The target is a bacterial thiol:disulfide interchange protein.

Target sequence: MIKHIALALTLAVAPLSSFAAQFVEGKHFTQISDKAPSAQPKLTEFYSFYCHNCFNMETQYLGDIKANLNKNVKFDSKHVDFMNSEIGTEVMRSLAVIQELDAGDKMTHAMFAAIQGDEGANGHGHDHDHSAHEKPELNNRDDIKKVFANNGFDINKYDAIADSKAVNDKIDLWRVQQREFRIQSVPAFIVNDKYAVNMGQVRTLGELIDLINYLAVEHK

Starting binder: MKIFFIIELRKDEDGDPELVAYYFDENGELQKIIYSKEDLKNPEIRKQLKEYSGPEFDNLLAQ

The predicted pose of the binder on its target:
Amino acid sequence: MIKHIALALTLAVAPLSSFAAQFVEGKHFTQISDKAPSAQPKLTEFYSFYCHNCFNMETQYLGDIKANLNKNVKFDSKHVDFMNSEIGTEVMRSLAVIQELDAGDKMTHAMFAAIQGDEGANGHGHDHDHSAHEKPELNNRDDIKKVFANNGFDINKYDAIADSKAVNDKIDLWRVQQREFRIQSVPAFIVNDKYAVNMGQVRTLGELIDLINYLAVEHK
Amino acid sequence: MKIFFIIELRKDEDGDPELVAYYFDENGELQKIIYSKEDLKNPEIRKQLKEYSGPEFDNLLAQ
Repeated sequence: MIKHIALALTLAVAPLSSFAAQFVEGKHFTQISDKAPSAQPKLTEFYSFYCHNCFNMETQYLGDIKANLNKNVKFDSKHVDFMNSEIGTEVMRSLAVIQELDAGDKMTHAMFAAIQGDEGANGHGHDHDHSAHEKPELNNRDDIKKVFANNGFDINKYDAIADSKAVNDKIDLWRVQQREFRIQSVPAFIVNDKYAVNMGQVRTLGELIDLINYLAVEHK
Repeated sequence: MKIFFIIELRKDEDGDPELVAYYFDENGELQKIIYSKEDLKNPEIRKQLKEYSGPEFDNLLAQ
């Protein structure tokens, strides 16, 4: 008998009331907004393409998390503005362009790889080159457009989308929410625009997924 | 394999800085590594943390 299952099946059998007793406000999660929770149940990841832990989340865990969200729980991504610079804003804007193009995980991964290296967060070049730690690989929008072109996207539309009202409104909202939710480190998981997940307080990846689903569809 | 997804800077019981790094192991169980003030002076440990966390490590220590 060979057991190769990466994630426990016990998620499907847990009763609703047991999660209410298991997950404790102030320990496993924190209320970060006094507003009503979003009408659409959702998990939002706040992250940055410059963030190594975020790249690790994307490559190692996010696929399993997204695959095990309850059917009506949506996933969205928002980019933080920690760089507070022109190129940092253009990198932030590129996530909004990915979303407008519906370019998906392929283009998201390509942006991480362009900034942090093709071998993920653990690329060997970092331990031998101090200049790689102090400046981004991408210096301007044209460099970002090359990443899109190399991944099969028509860059003739990039500037019009990037400078559109839809993209500008989106990044403005992300900046407002970064401040409103007091996002100080990334990756950060926010559920229903109301709860921050304390990811270090769970015992397993399965428990993290259970917590997200509990907050999204069960918690009042 | 140790692929950290979050790092926290906090204070130990003596008020000295410590860094806590989190990952899920091959069984899906949360693991953490606590790096003391003394550990953070070790150049080999700092090199490993920069390899895993990159600019986030430097930004965290600047706080």

All structures and outcomes here are computed predictions, and none has been confirmed by experiment.

What does L30->Y + E56->T do to the starting binder? It makes a far poorer predicted binder. L30, on strand 3, lies against target G200 and R203, pairing backbones with the latter. E56, on helix 3, rests on target C51 and H52 and hydrogen-bonds to the backbone of H52 and N53. The variant cannot be placed reliably, and either substitution could be responsible.

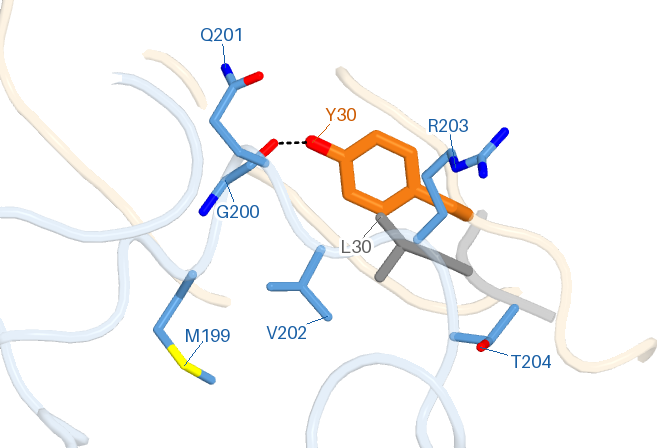
L30->Y beside target G200, V202 and R203, with the old side chain gray, the new one orange and the target blue. In every panel, a dashed line is a polar contact in that particular model; only those that persist from model to model count as bonds in the text.

How about Y23->F + S53->H? This variant ranks better and becomes the incumbent, the design on which subsequent substitutions are made. Position 23, on strand 2, only grazes target Y61 either way. On helix 2, serine merely brushes target H52 and N53, whereas histidine hydrogen-bonds to N53. Its longer reach plausibly helps, though it is not tested alone.

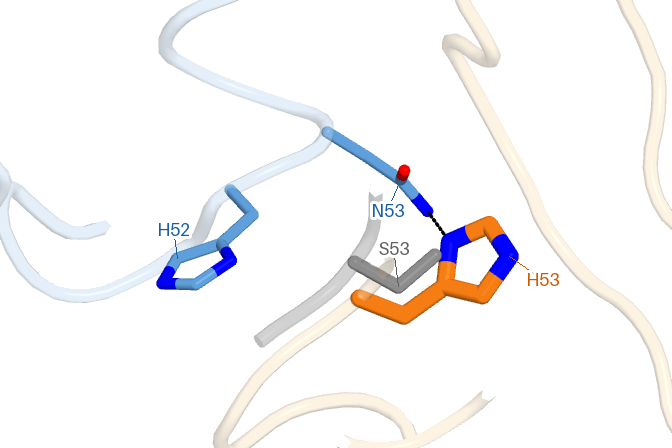
S53->H next to target H52 and N53.

Where does H53->F + E56->Y land? Far behind the incumbent in the prediction, with no dependable binding position. Phenylalanine cannot make histidine's hydrogen bond to target N53, and tyrosine lacks the carboxylate suited to the backbone of target H52 and N53. Either polar loss may matter.

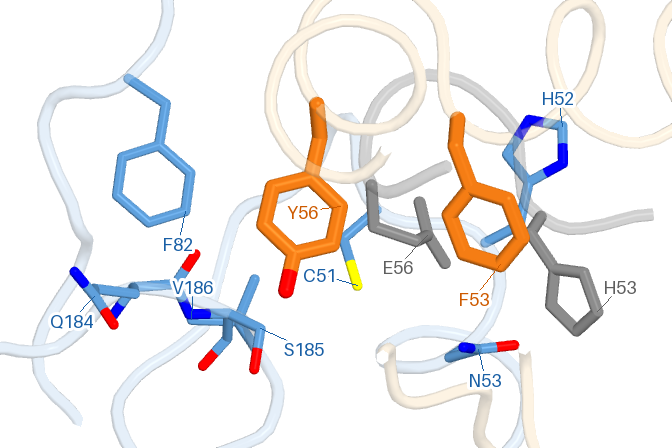
H53->F + E56->Y overlaid on the earlier pose, near target C51, H52 and N53.

What follows from E29->L + L30->S on strand 3? The variant is far inferior by the score, and its docking is uncertain. Binder E29 only skims target R203 and T204, so suspicion falls more on position 30, where small, polar serine probably cannot cover target G200 and R203 as leucine does.

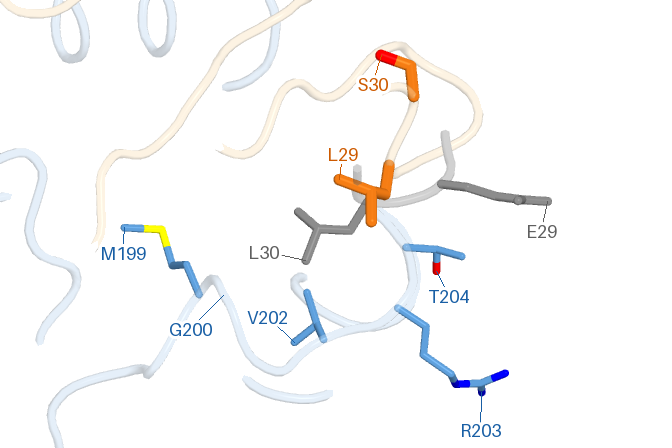
E29->L + L30->S overlaid on the earlier pose, by target G200, R203 and T204.

How does F24->S + E56->R fare? It ranks far worse and finds no reliable placement. Binder F24, on strand 2, nestles among target Y61, V202, T204, L205 and L208, a largely hydrophobic patch that serine is unlikely to fill. Arginine, meanwhile, reverses the charge facing target H52 and N53.

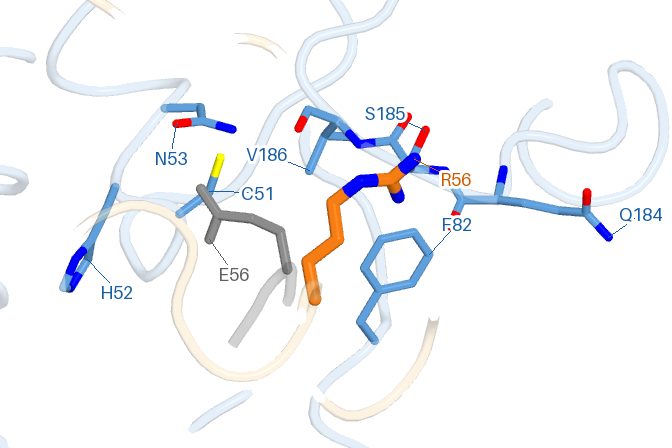
E56->R overlaid on the earlier pose, near target C51, H52 and N53.

What would you expect of L30->R + N59->F? It is predicted to destabilize the complex severely, leaving the binding mode unresolved. Binder N59, on helix 3, has no lasting target contact, so the likelier cause is trading leucine for a positive charge beside target R203.

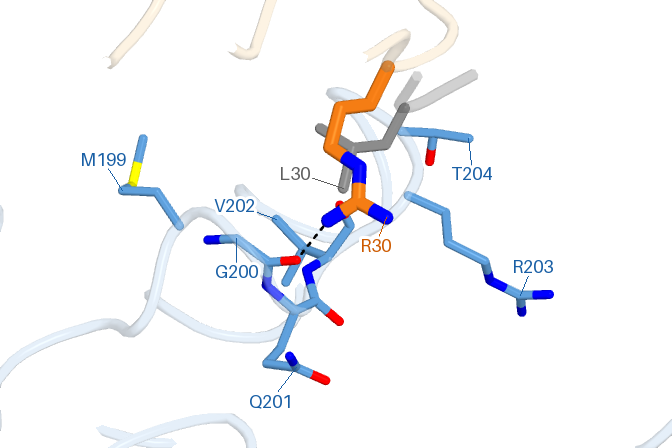
L30->R alongside target G200, V202 and R203.

And L30->K + E51->M? This is a poorer predicted binder. Lysine keeps the backbone pairing with target R203 and adds hydrogen bonds to the backbone of G200 and V202. On helix 2, position 51 goes from skimming target H52 to resting on Q116. But the binder shifts: its F24 leaves target V202, and its Y52 and H53 lose hydrogen bonds to target H52 and N53. These losses apparently outweigh the gains.

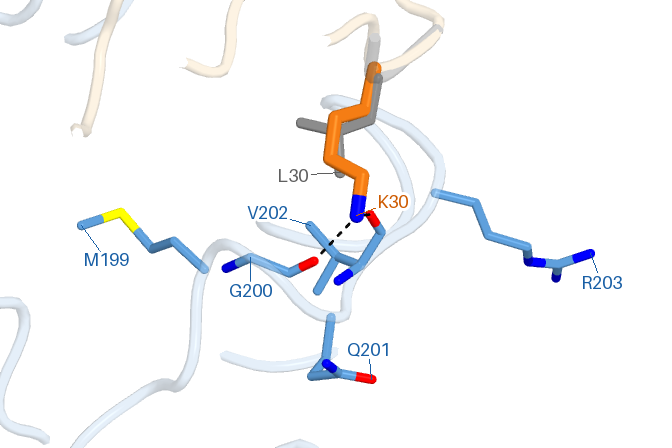
L30->K with target G200, V202 and R203.

Does I3->T + E56->H help or hurt? It comes out far behind in the prediction, without a trustworthy pose. Binder I3, in a loop, leans on target N56 and Q60, and threonine offers less nonpolar surface. Histidine also removes the charge at binder position 56, so the blame cannot be assigned.

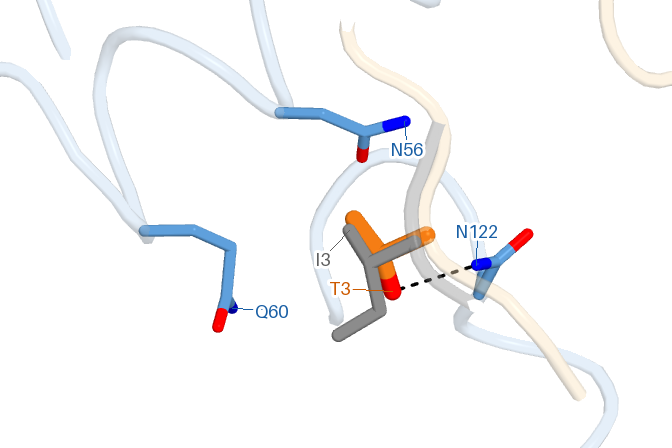
I3->T near target N56 and Q60.

What happens with F24->L + E51->K? The variant ranks far worse, and the model cannot settle its position. Leucine is hydrophobic but lacks the broad ring that meets target Y61 and L205, suggesting that shape matters. The charge reversal at binder E51, which only brushes target H52, may contribute.

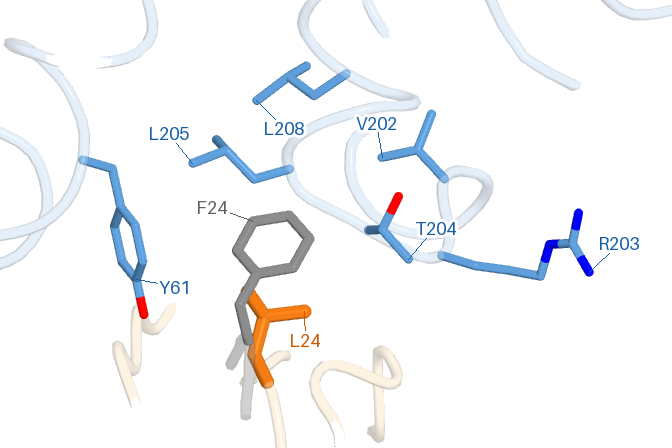
F24->L among target Y61, T204, L205 and L208.

How does H53->T + N59->L compare? It is inferior by the score. Threonine, perhaps too short, only grazes target C51 and N53 instead of hydrogen-bonding to the latter, and binder Y52 loses its backbone bond to target H52. Position 59 stays out of steady contact, which points toward the lost histidine.

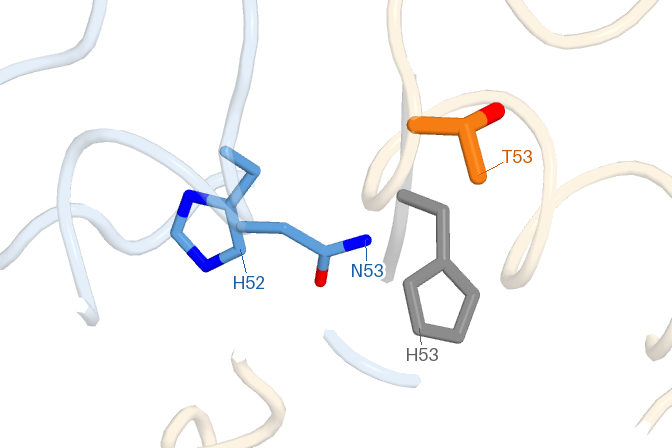
H53->T facing target H52 and N53.

What comes of F24->R + G28->N? A far poorer predicted binder, with no convincing docked arrangement. Arginine brings charge to the hydrophobic patch around target Y61. Binder G28, on strand 3, pairs backbones with target L205, possibly in a conformation that glycine adopts most easily.

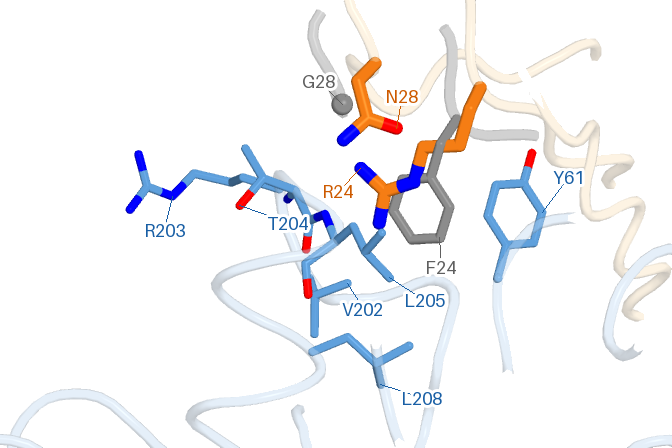
F24->R + G28->N overlaid on the earlier pose, by target Y61, T204 and L205.

Which way does F5->V + I6->N, on strand 1, move things? It is predicted to stabilize the complex and becomes the incumbent. Valine meets target M57, Y61 and M199 just as phenylalanine does, while asparagine keeps M199 but gives up P187. Binder I3 loses its backbone bond to target Y61, and F24 draws away from target V202 and L208. The contacts do not explain the gain, although valine's preference for strands might.

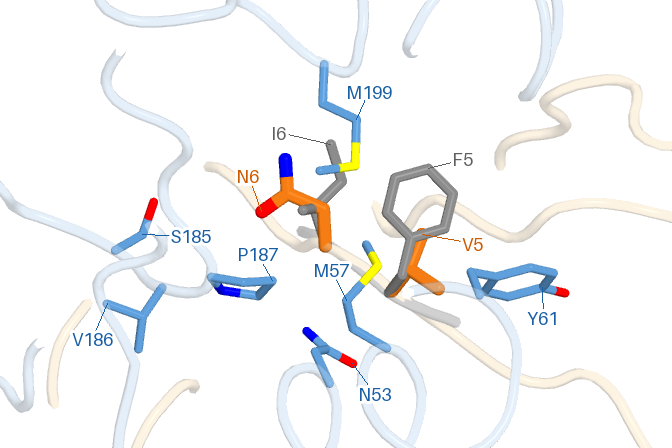
F5->V + I6->N with target M57, Y61, P187 and M199.

What about V5->L + F24->Y? It ranks far worse. Leucine only skims target M57, Y61 and M199, where valine sits snugly; size alone cannot be the reason, since phenylalanine fits. Tyrosine still meets target Y61, T204 and L205, but the backbone bond to Y61 disappears. Binder N6 and I7 gain hydrogen bonds to target P187 and S185, while N59 loses one to target Q184. Looser packing at position 5 and the added hydroxyl are both suspects.

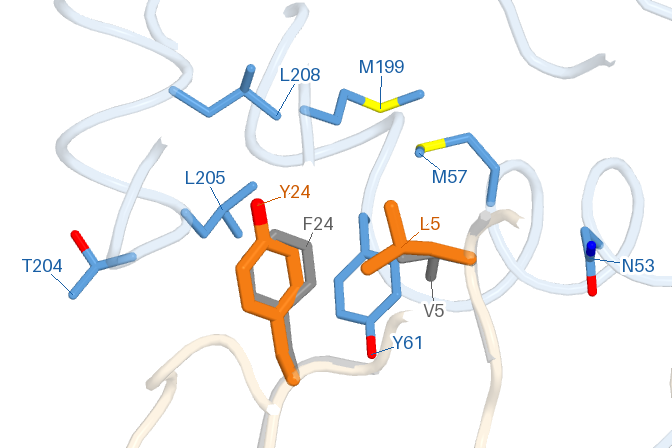
V5->L + F24->Y amid target M57, Y61, M199 and L205.

Where does V5->F + N6->Y stand? About level in the prediction, so the incumbent stays. Phenylalanine meets the same target M57, Y61 and M199, and tyrosine, like asparagine, meets M199. Binder I3 regains its bond to target Y61 and other contacts come and go, with no net benefit.

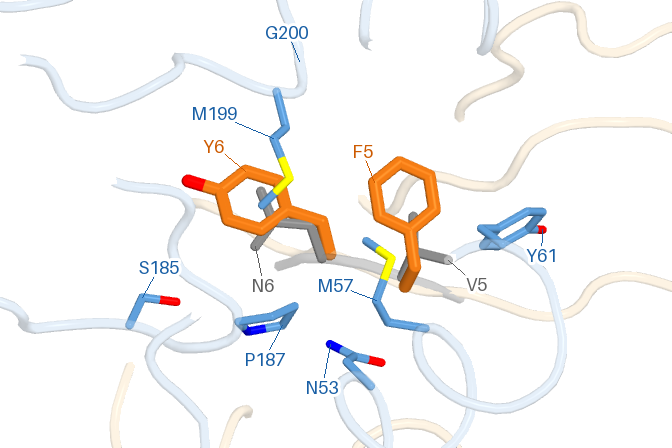
V5->F + N6->Y beside target M57, Y61 and M199.

What is the effect of N6->I + Y52->E? The variant is superior by the score and takes over as incumbent. The restored isoleucine reaches target P187 as well as M199, a good chemical match for both nonpolar residues. On helix 2, glutamate keeps the backbone bond to target H52 but loses tyrosine's hydrogen bond to target N56. Either substitution could supply the gain.

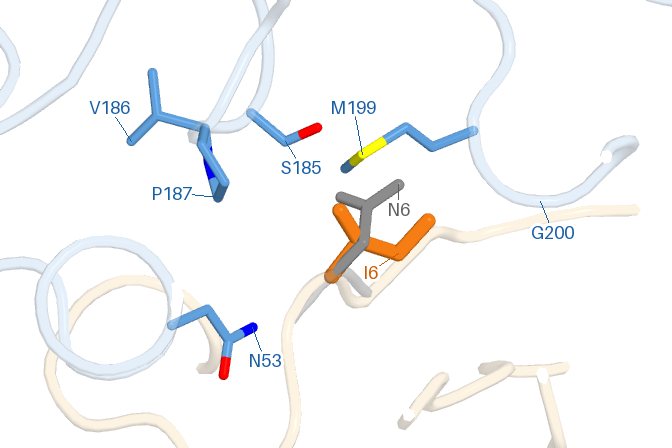
N6->I near target P187 and M199.

How would you rank I6->M + K50->R? It roughly ties in the prediction and is not kept. Methionine holds target M199 but lets go of P187, while position 50, on helix 2, makes no lasting contact either way. Binder E52 loses its bond to target H52, and binder E56 trades contact with target C51 for a hydrogen bond to the backbone of V186, perhaps offsetting the losses.

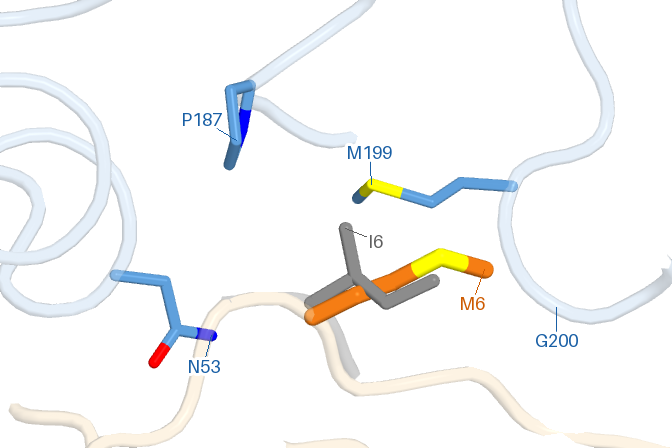
I6->M next to target P187 and M199.

What does P55->D + E56->F do on helix 3? It comes out behind in the prediction. Proline rests against target Y50, a contact aspartate does not sustain. Phenylalanine reaches target S48, F82 and V186 besides glutamate's partner C51, but the wider contact seemingly fails to repay the loss of proline, glutamate or both.

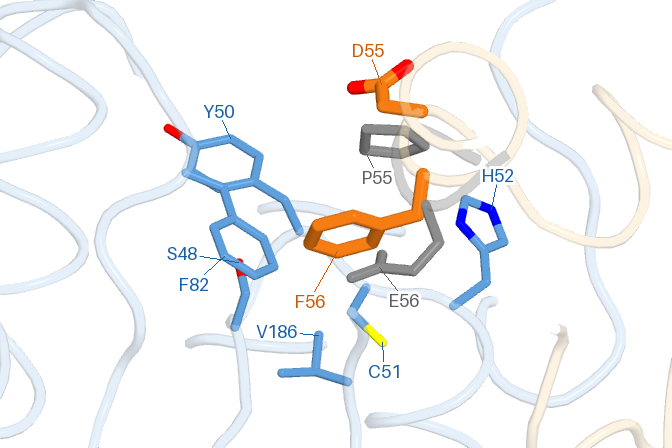
P55->D + E56->F among target Y50, C51, F82 and V186.

The best design overall carries F5->V + Y23->F + Y52->E + S53->H and is a far better predicted binder than the start, with a confidently modelled interface.

Final binder: MKIFVIIELRKDEDGDPELVAYFFDENGELQKIIYSKEDLKNPEIRKQLKEEHGPEFDNLLAQ

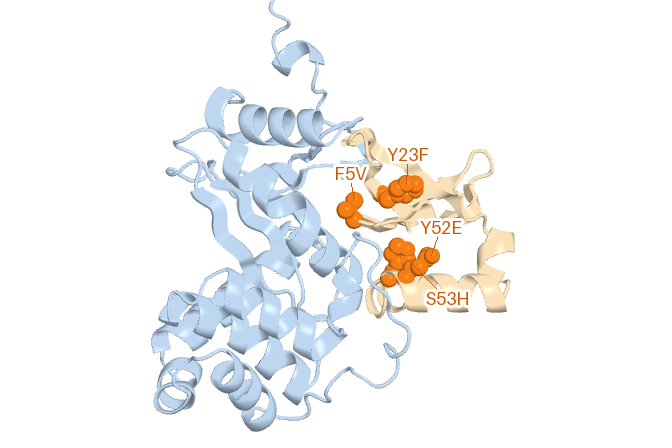
The whole final complex, with the target pale blue, the binder pale orange and side chains that differ from the start as orange spheres.

So what does this target want from a binder? Since substitutions come in pairs, single-position preferences are inferences. The predictions favor hydrophobic side chains on the strands: valine or phenylalanine at 5 against target M57 and Y61, isoleucine at the fairly tolerant position 6 against P187 and M199, phenylalanine at 24 against Y61, T204 and L205, and leucine at 30 against G200 and V202. Binder G28 and L30 also pair backbones with target L205 and R203.

On the helical side, they favor histidine at 53 to hydrogen-bond with target N53, proline at 55 against target Y50, and glutamate at 56 beside target C51. They argue against leucine at 5 and, above all, against replacing binder F24, L30 or E56: every variant that does so ranks worse, even when it adds contacts.